The target is a PROP1-like PPR domain-containing protein from fabids, possibly a single domain of it.

Target sequence: MAMASSANKKKPKNNQTPESQFSCNLNFYSKSKDLHSAISLYDTALSQSTRLNQHHFNTLLYLCSISLNDPSTKDLSLRYGFRVFDHMVSNGIKTQ

Starting nanobody, numbered sequentially along the chain: EVQLVESGGGLVQAGGSLRLSCVASGIIDSRYSMAWYRQPPGNERDWVATIARVGTSYADSVKGRFTVSRDNAKNTLYLQMNSLEPEDTATYYCWDSKNKIWGQGTLVTVSS

Every structure and every effect on binding described here was predicted by computer, not measured.

In round 1, Thr50Tyr ranked far below the starting design. The nanobody's Thr50, in CDR2, had packed against the target's His36. The variant could not be placed with confidence, perhaps because a rigid aromatic ring did not fit there.

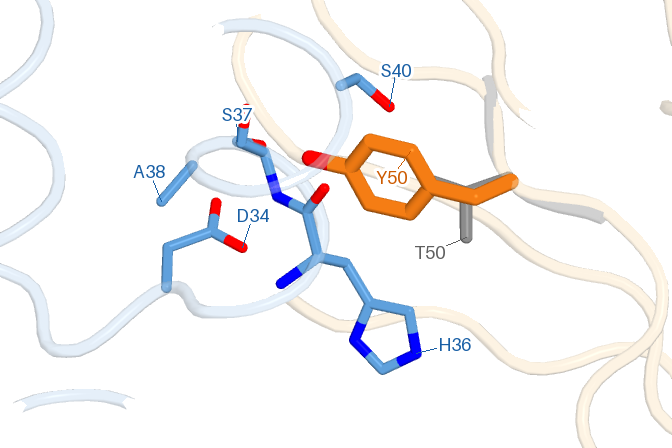
Thr50Tyr overlaid on the earlier pose near target His36 and Ser40, with the old side chain gray, the new one orange and target residues blue. Only one of the repeated predictions is pictured each time, with dashes for its possible hydrogen bonds; the discussion ignores those that don't recur across predictions.

Round 2 paired Thr50Lys with Ser57Asp, and the modelled interaction became much weaker, with no reliable pose. Ser57, also in CDR2, had hydrogen-bonded to target Ser40 and Asp43. An aspartate could have repelled Asp43, although the charge introduced at position 50 may also have mattered.

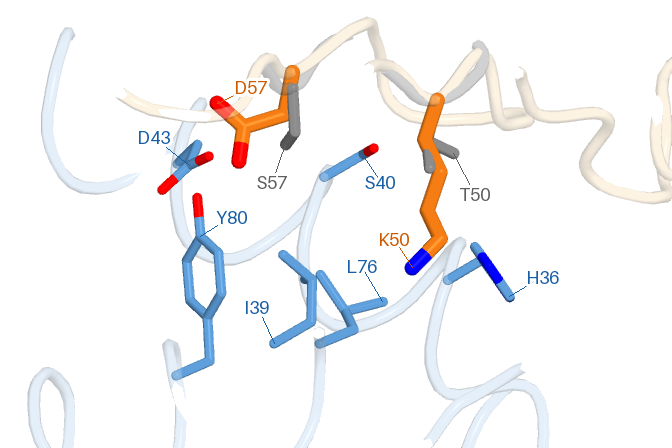
Thr50Lys and Ser57Asp overlaid on the earlier pose, with target His36, Ser40 and Asp43.

Ser33Pro, Arg53Asn and Ser57Lys together ranked lower in round 3. All three replaced hydrogen-bonding residues: Ser33 in CDR1 had reached target Asp34, Arg53 in CDR2 target Asn25, and Ser57 target Ser40 and Asp43. The new pose was uncertain, and no single substitution could be blamed.

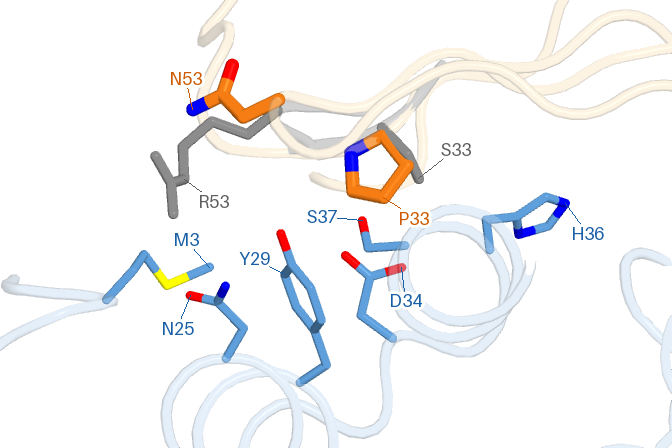
Ser33Pro and Arg53Asn overlaid on the earlier pose, with target Asn25 and Asp34.

Round 4 tried Gly55Ile, which ranked much lower and gave no dependable pose. This CDR2 glycine had only grazed target Ser40 and Thr44. A branched side chain may have crowded that helix or restricted the loop's backbone.

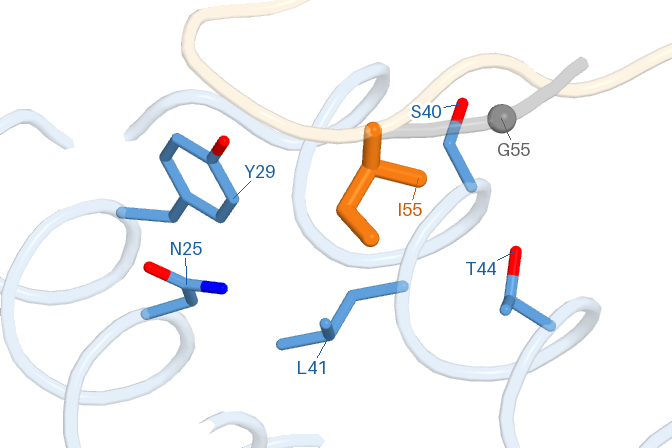
Gly55Ile with target Ser40 and Thr44.

With Ser57Gly in round 5, the predicted interaction weakened and the pose became uncertain. Glycine lacks the hydroxyl that had bonded to target Ser40 and Asp43, suggesting that this small polar contact was useful.

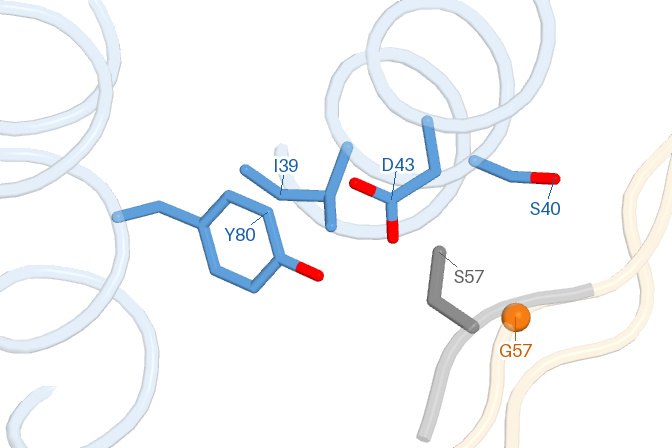
Ser57Gly with target Ser40 and Asp43.

Round 6 made Ser33Ala, which ranked higher and became the current lead. The serine's bond to target Asp34 disappeared, but alanine packed against target His36 and Ser37 and made a backbone hydrogen bond to Ser37. Elsewhere, the nanobody's Val54 gained a backbone bond to target Thr44, while its Tyr37 stopped packing against target Ser72. A snug methyl group seemed to suit this spot better than a hydroxyl.

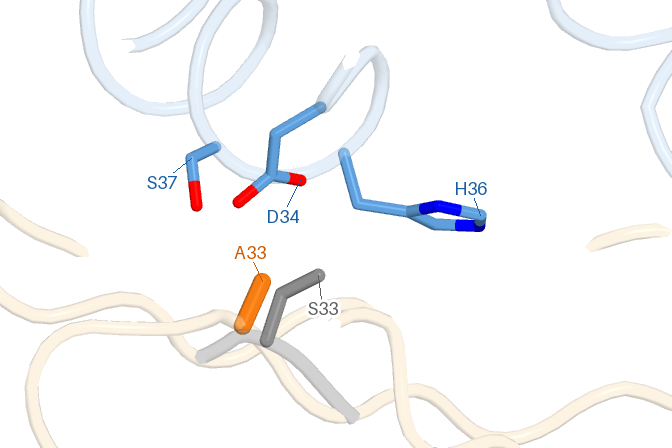
Ser33Ala with target Asp34, His36 and Ser37.

Ala52Leu, in round 7, ranked far below the current lead and could not be confidently positioned. The CDR2 alanine had rested against target Ser37, probably too close to the helix to leave room for leucine.

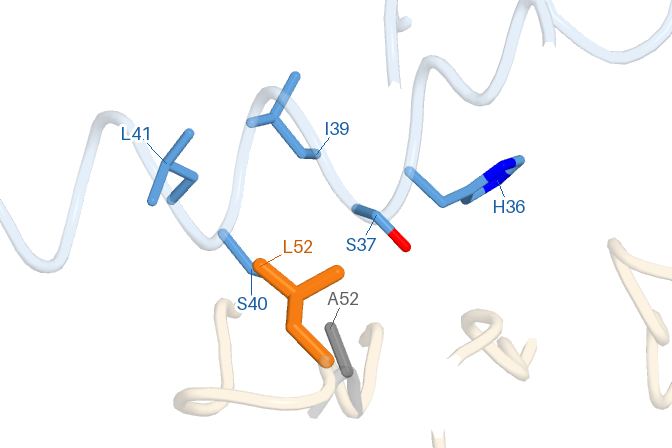
Ala52Leu overlaid on the earlier pose, with target Ser37, Ser40 and Leu41.

Round 8 combined Ala35Ile and Ser57Ala, and the computed interaction weakened sharply. Ala35 in CDR1 had only brushed target His36. Added bulk there and the loss of the Ser57 hydroxyl were both plausible causes, but there was no trustworthy pose to examine.

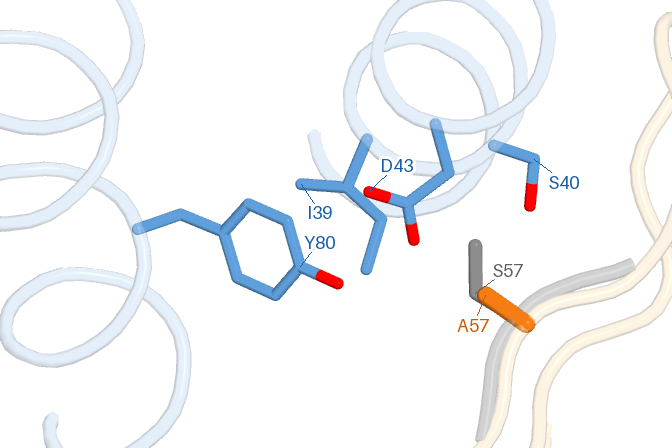
Ser57Ala overlaid on the earlier pose, with target Ser40 and Asp43.

In round 9, Tyr32Phe, Ala52Gly and Val54Phe strengthened the modelled interaction, and all three entered the current lead. Tyr32 in CDR1 had merely skimmed the target, whereas phenylalanine packed against target Phe28. Gly52 gave up the packing on target Ser37 and only grazed Ser40. Phe54 kept valine's contact with target Leu41 and backbone bond to Thr44, and added packing against Asn25 and Thr44.

The nanobody also gained backbone hydrogen bonds from Arg31 to target Tyr29 and from Gly55 to target Ser40, plus a bond from Ser97 to target Asp34. Its Tyr37 and Arg53 lost their bonds to target Ser72 and Asn25, respectively. Trimming position 52 may have let the loop settle while the rings covered more surface, though the individual contributions were not separated.

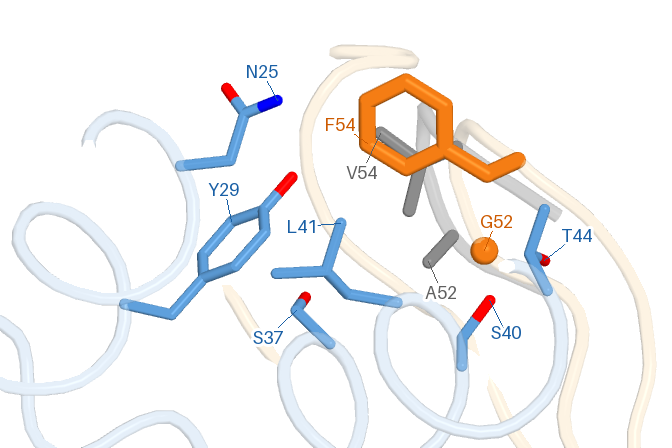
Val54Phe and Ala52Gly with target Asn25, Ser37, Ser40, Leu41 and Thr44.

Round 10 introduced Arg31Tyr, and the design ranked much lower. Arg31 in CDR1 had made a backbone bond to target Tyr29. The nanobody now adopted a different pose, with Tyr31 bonding to target Asp75, packing against Leu76 and Arg79, and making a backbone bond to Tyr80. These contacts belonged to a less favored arrangement of the whole complex.

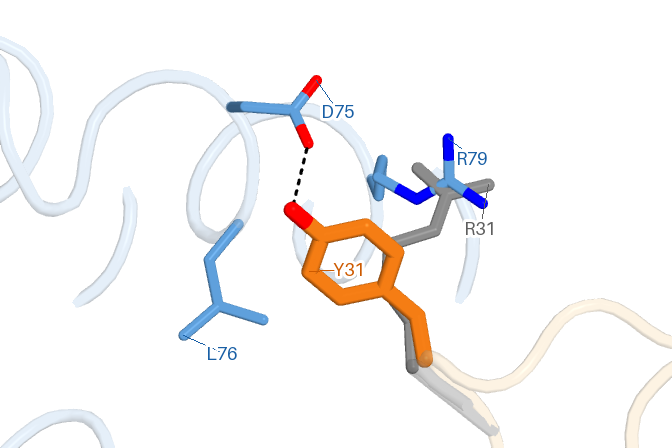
Arg31Tyr with target Asp75, Leu76 and Arg79, the old binder overlaid on the new pose.

The reversal Ala33Ser ranked lower in round 11. Serine kept alanine's contacts with target His36 and Ser37 and added hydrogen bonds to Ser37. The nanobody's Tyr37, Trp47 and Phe54 gained contacts too, so the contacts alone did not explain the drop. Burying a hydroxyl may have cost more than its bonds returned, which would agree with round 6.

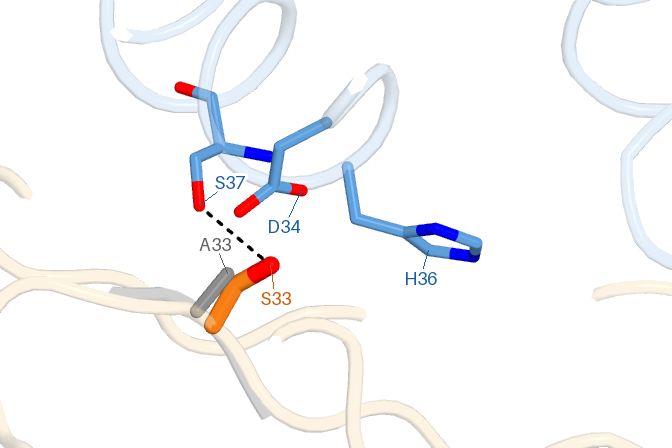
Ala33Ser with target Asp34, His36 and Ser37.

Arg31Asp, Ala33Phe and Phe54Ser made the predicted interaction far weaker in round 12, leaving no credible pose. They reversed a charge near target Tyr29, put a large ring where a methyl had met target His36 and Ser37, and removed the ring lying on target Leu41. Any of these could have contributed.

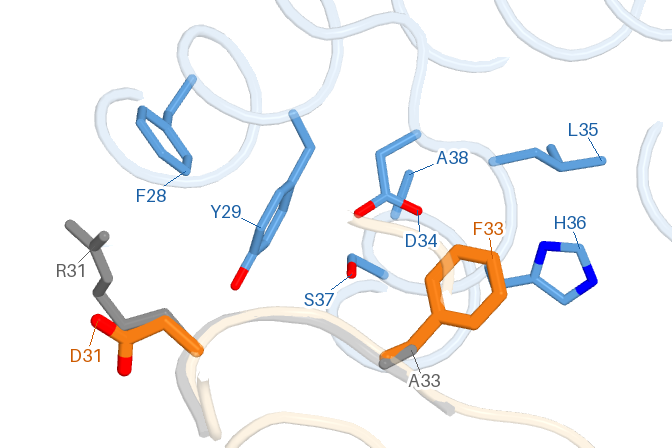
Ala33Phe and Arg31Asp overlaid on the earlier pose, with target Tyr29, His36 and Ser37.

Round 13 changed CDR3 with Trp95Glu and Lys100Thr, and ranked far lower, again without a settled pose. Trp95 had both packed against and hydrogen-bonded to target His36, while Lys100 had bonded to the backbone of target Ser32 and Lys33. Glutamate lacks the broad ring, and threonine probably lacked the reach.

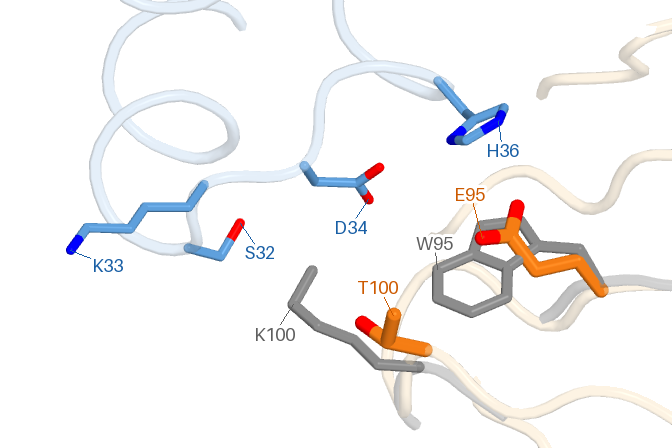
Lys100Thr and Trp95Glu overlaid on the earlier pose, with target Ser32, Lys33 and His36.

Phe32Ser with Gly52Pro, in round 14, greatly weakened the modelled interaction and left the placement unclear. Serine was likely too short to pack against target Phe28, and proline may have distorted CDR2 beside target Ser40.

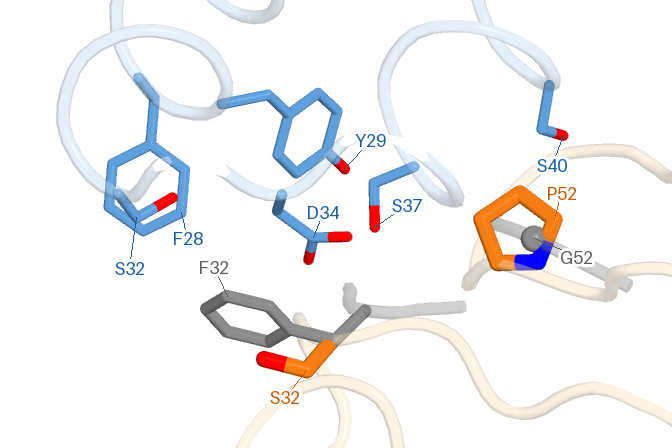
Phe32Ser and Gly52Pro with target Phe28, Ser37 and Ser40.

In round 15, Arg31Ile, Ala33Ser and Gly52Met ranked well below the current lead, with no reliable pose. Serine at 33 had already been unfavorable alone. Methionine beside target Ser40, or isoleucine near target Tyr29, may have deepened the loss.

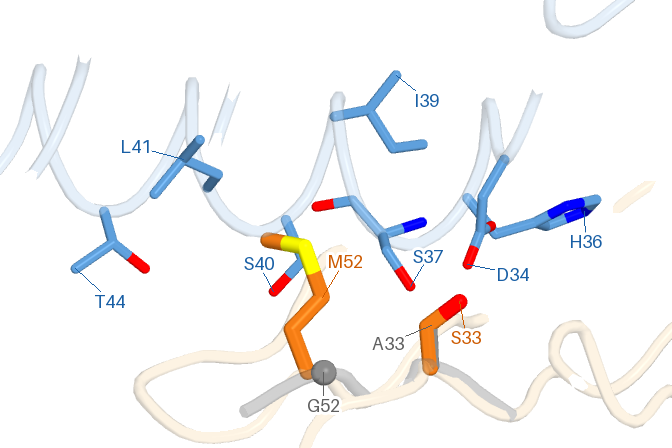
Ala33Ser and Gly52Met overlaid on the earlier pose, with target His36, Ser37 and Ser40.

Round 16 tested Gly52Tyr alone, and it ranked far lower. The variant's position was uncertain, but together with Ala52Leu, the result suggested that there was very little space between position 52 and target Ser37 and Ser40.

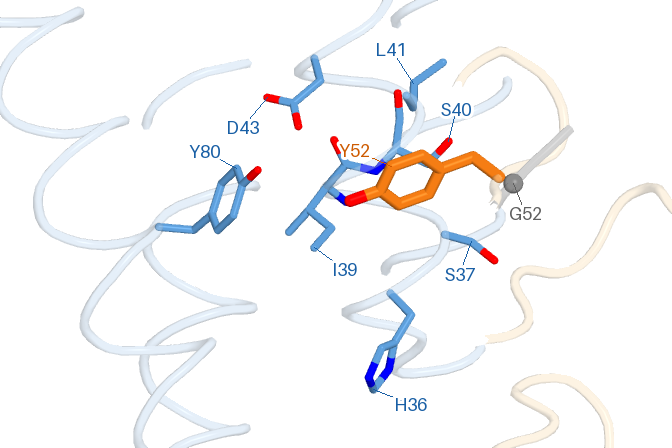
Gly52Tyr overlaid on the earlier pose, with target Ser37, Ser40 and Leu41.

The computed interaction was much weaker with Arg31Asn, Phe32Tyr and Gly52Met in round 17, and no clear pose emerged. The first two altered the residues meeting target Tyr29 and Phe28. Tyrosine at 32 had been tolerated in the starting design, so bulk at 52 was a likelier cause, though not an isolated one.

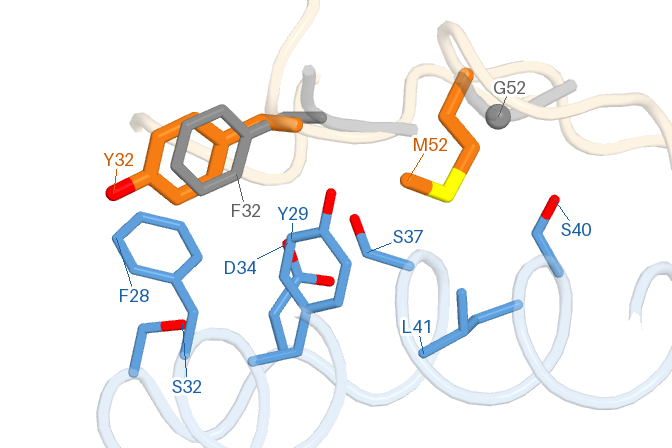
Phe32Tyr and Gly52Met with target Phe28, Ser37 and Ser40.

Round 18 brought Gly52Thr and Phe54Glu, which ranked far lower and could not be placed reliably. Threonine added a branch in the narrow space by target Ser40. Glutamate replaced the ring covering target Asn25, Leu41 and Thr44 with a charge, probably a poor partner for leucine.

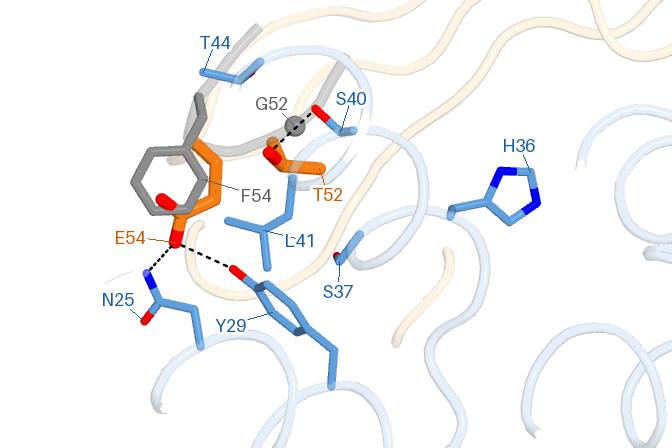
Phe54Glu and Gly52Thr with target Asn25, Ser40, Leu41 and Thr44.

In round 19, Phe32Gln and Thr50Leu ranked higher and were kept. Glutamine preserved the packing against target Phe28 and added a hydrogen bond to target Asp34. Leucine extended threonine's contact with target His36 to Ile39 and Ser40, apparently fitting where tyrosine had not. The nanobody's Lys63 also no longer sat near the like-charged target Arg83. Either substitution, or both, could have produced the gain.

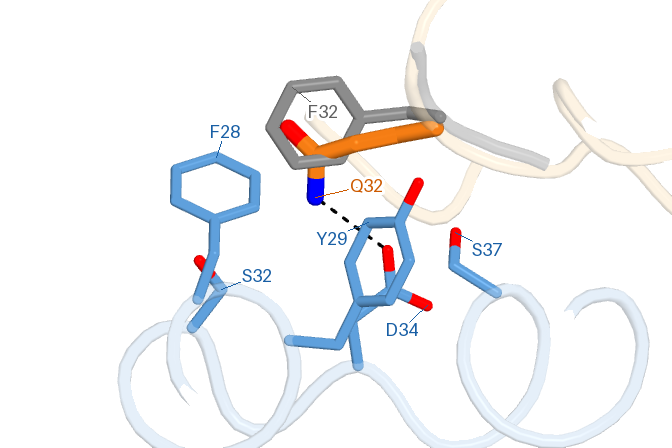
Phe32Gln with target Phe28 and Asp34.

That design was the best overall, ranking far above the start with a confidently predicted interface. It carried Tyr32Gln, Ser33Ala, Thr50Leu, Ala52Gly and Val54Phe.

Final sequence: EVQLVESGGGLVQAGGSLRLSCVASGIIDSRQAMAWYRQPPGNERDWVALIGRFGTSYADSVKGRFTVSRDNAKNTLYLQMNSLEPEDTATYYCWDSKNKIWGQGTLVTVSS

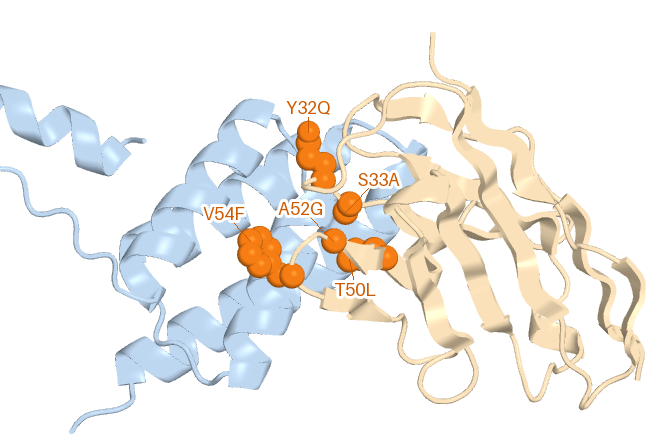
The final complex, with the target pale blue, the nanobody pale orange and side chains that differ from the start as orange spheres.

The predictions favored a nanobody fitted closely to the target's surface from Phe28 to Thr44. That meant small residues at the tight spots: alanine at 33 against target His36 and Ser37, and glycine at 52 and 55 beside target Ser40. Larger nonpolar side chains sat around them, with Leu50 on target His36 and Ile39, and Phe54 on target Asn25, Tyr29, Leu41 and Thr44, although both arrived alongside other substitutions.

Polar contacts in the best model ran from Gln32 and Ser97 to target Asp34, from Ser57 to target Asp43, from Tyr37 and Trp95 to target His36, and from Lys100 to the backbone of target Ser32 and Lys33. In the nanobody's framework, Trp47 packed on target Leu76, Arg79 and Tyr80, and Asp60 formed a salt bridge with target Arg83, though neither was varied. The predictions argued against bulk at 52 or 55, tyrosine at 31 or 50, serine at 33 and removal of the hydroxyl at 57.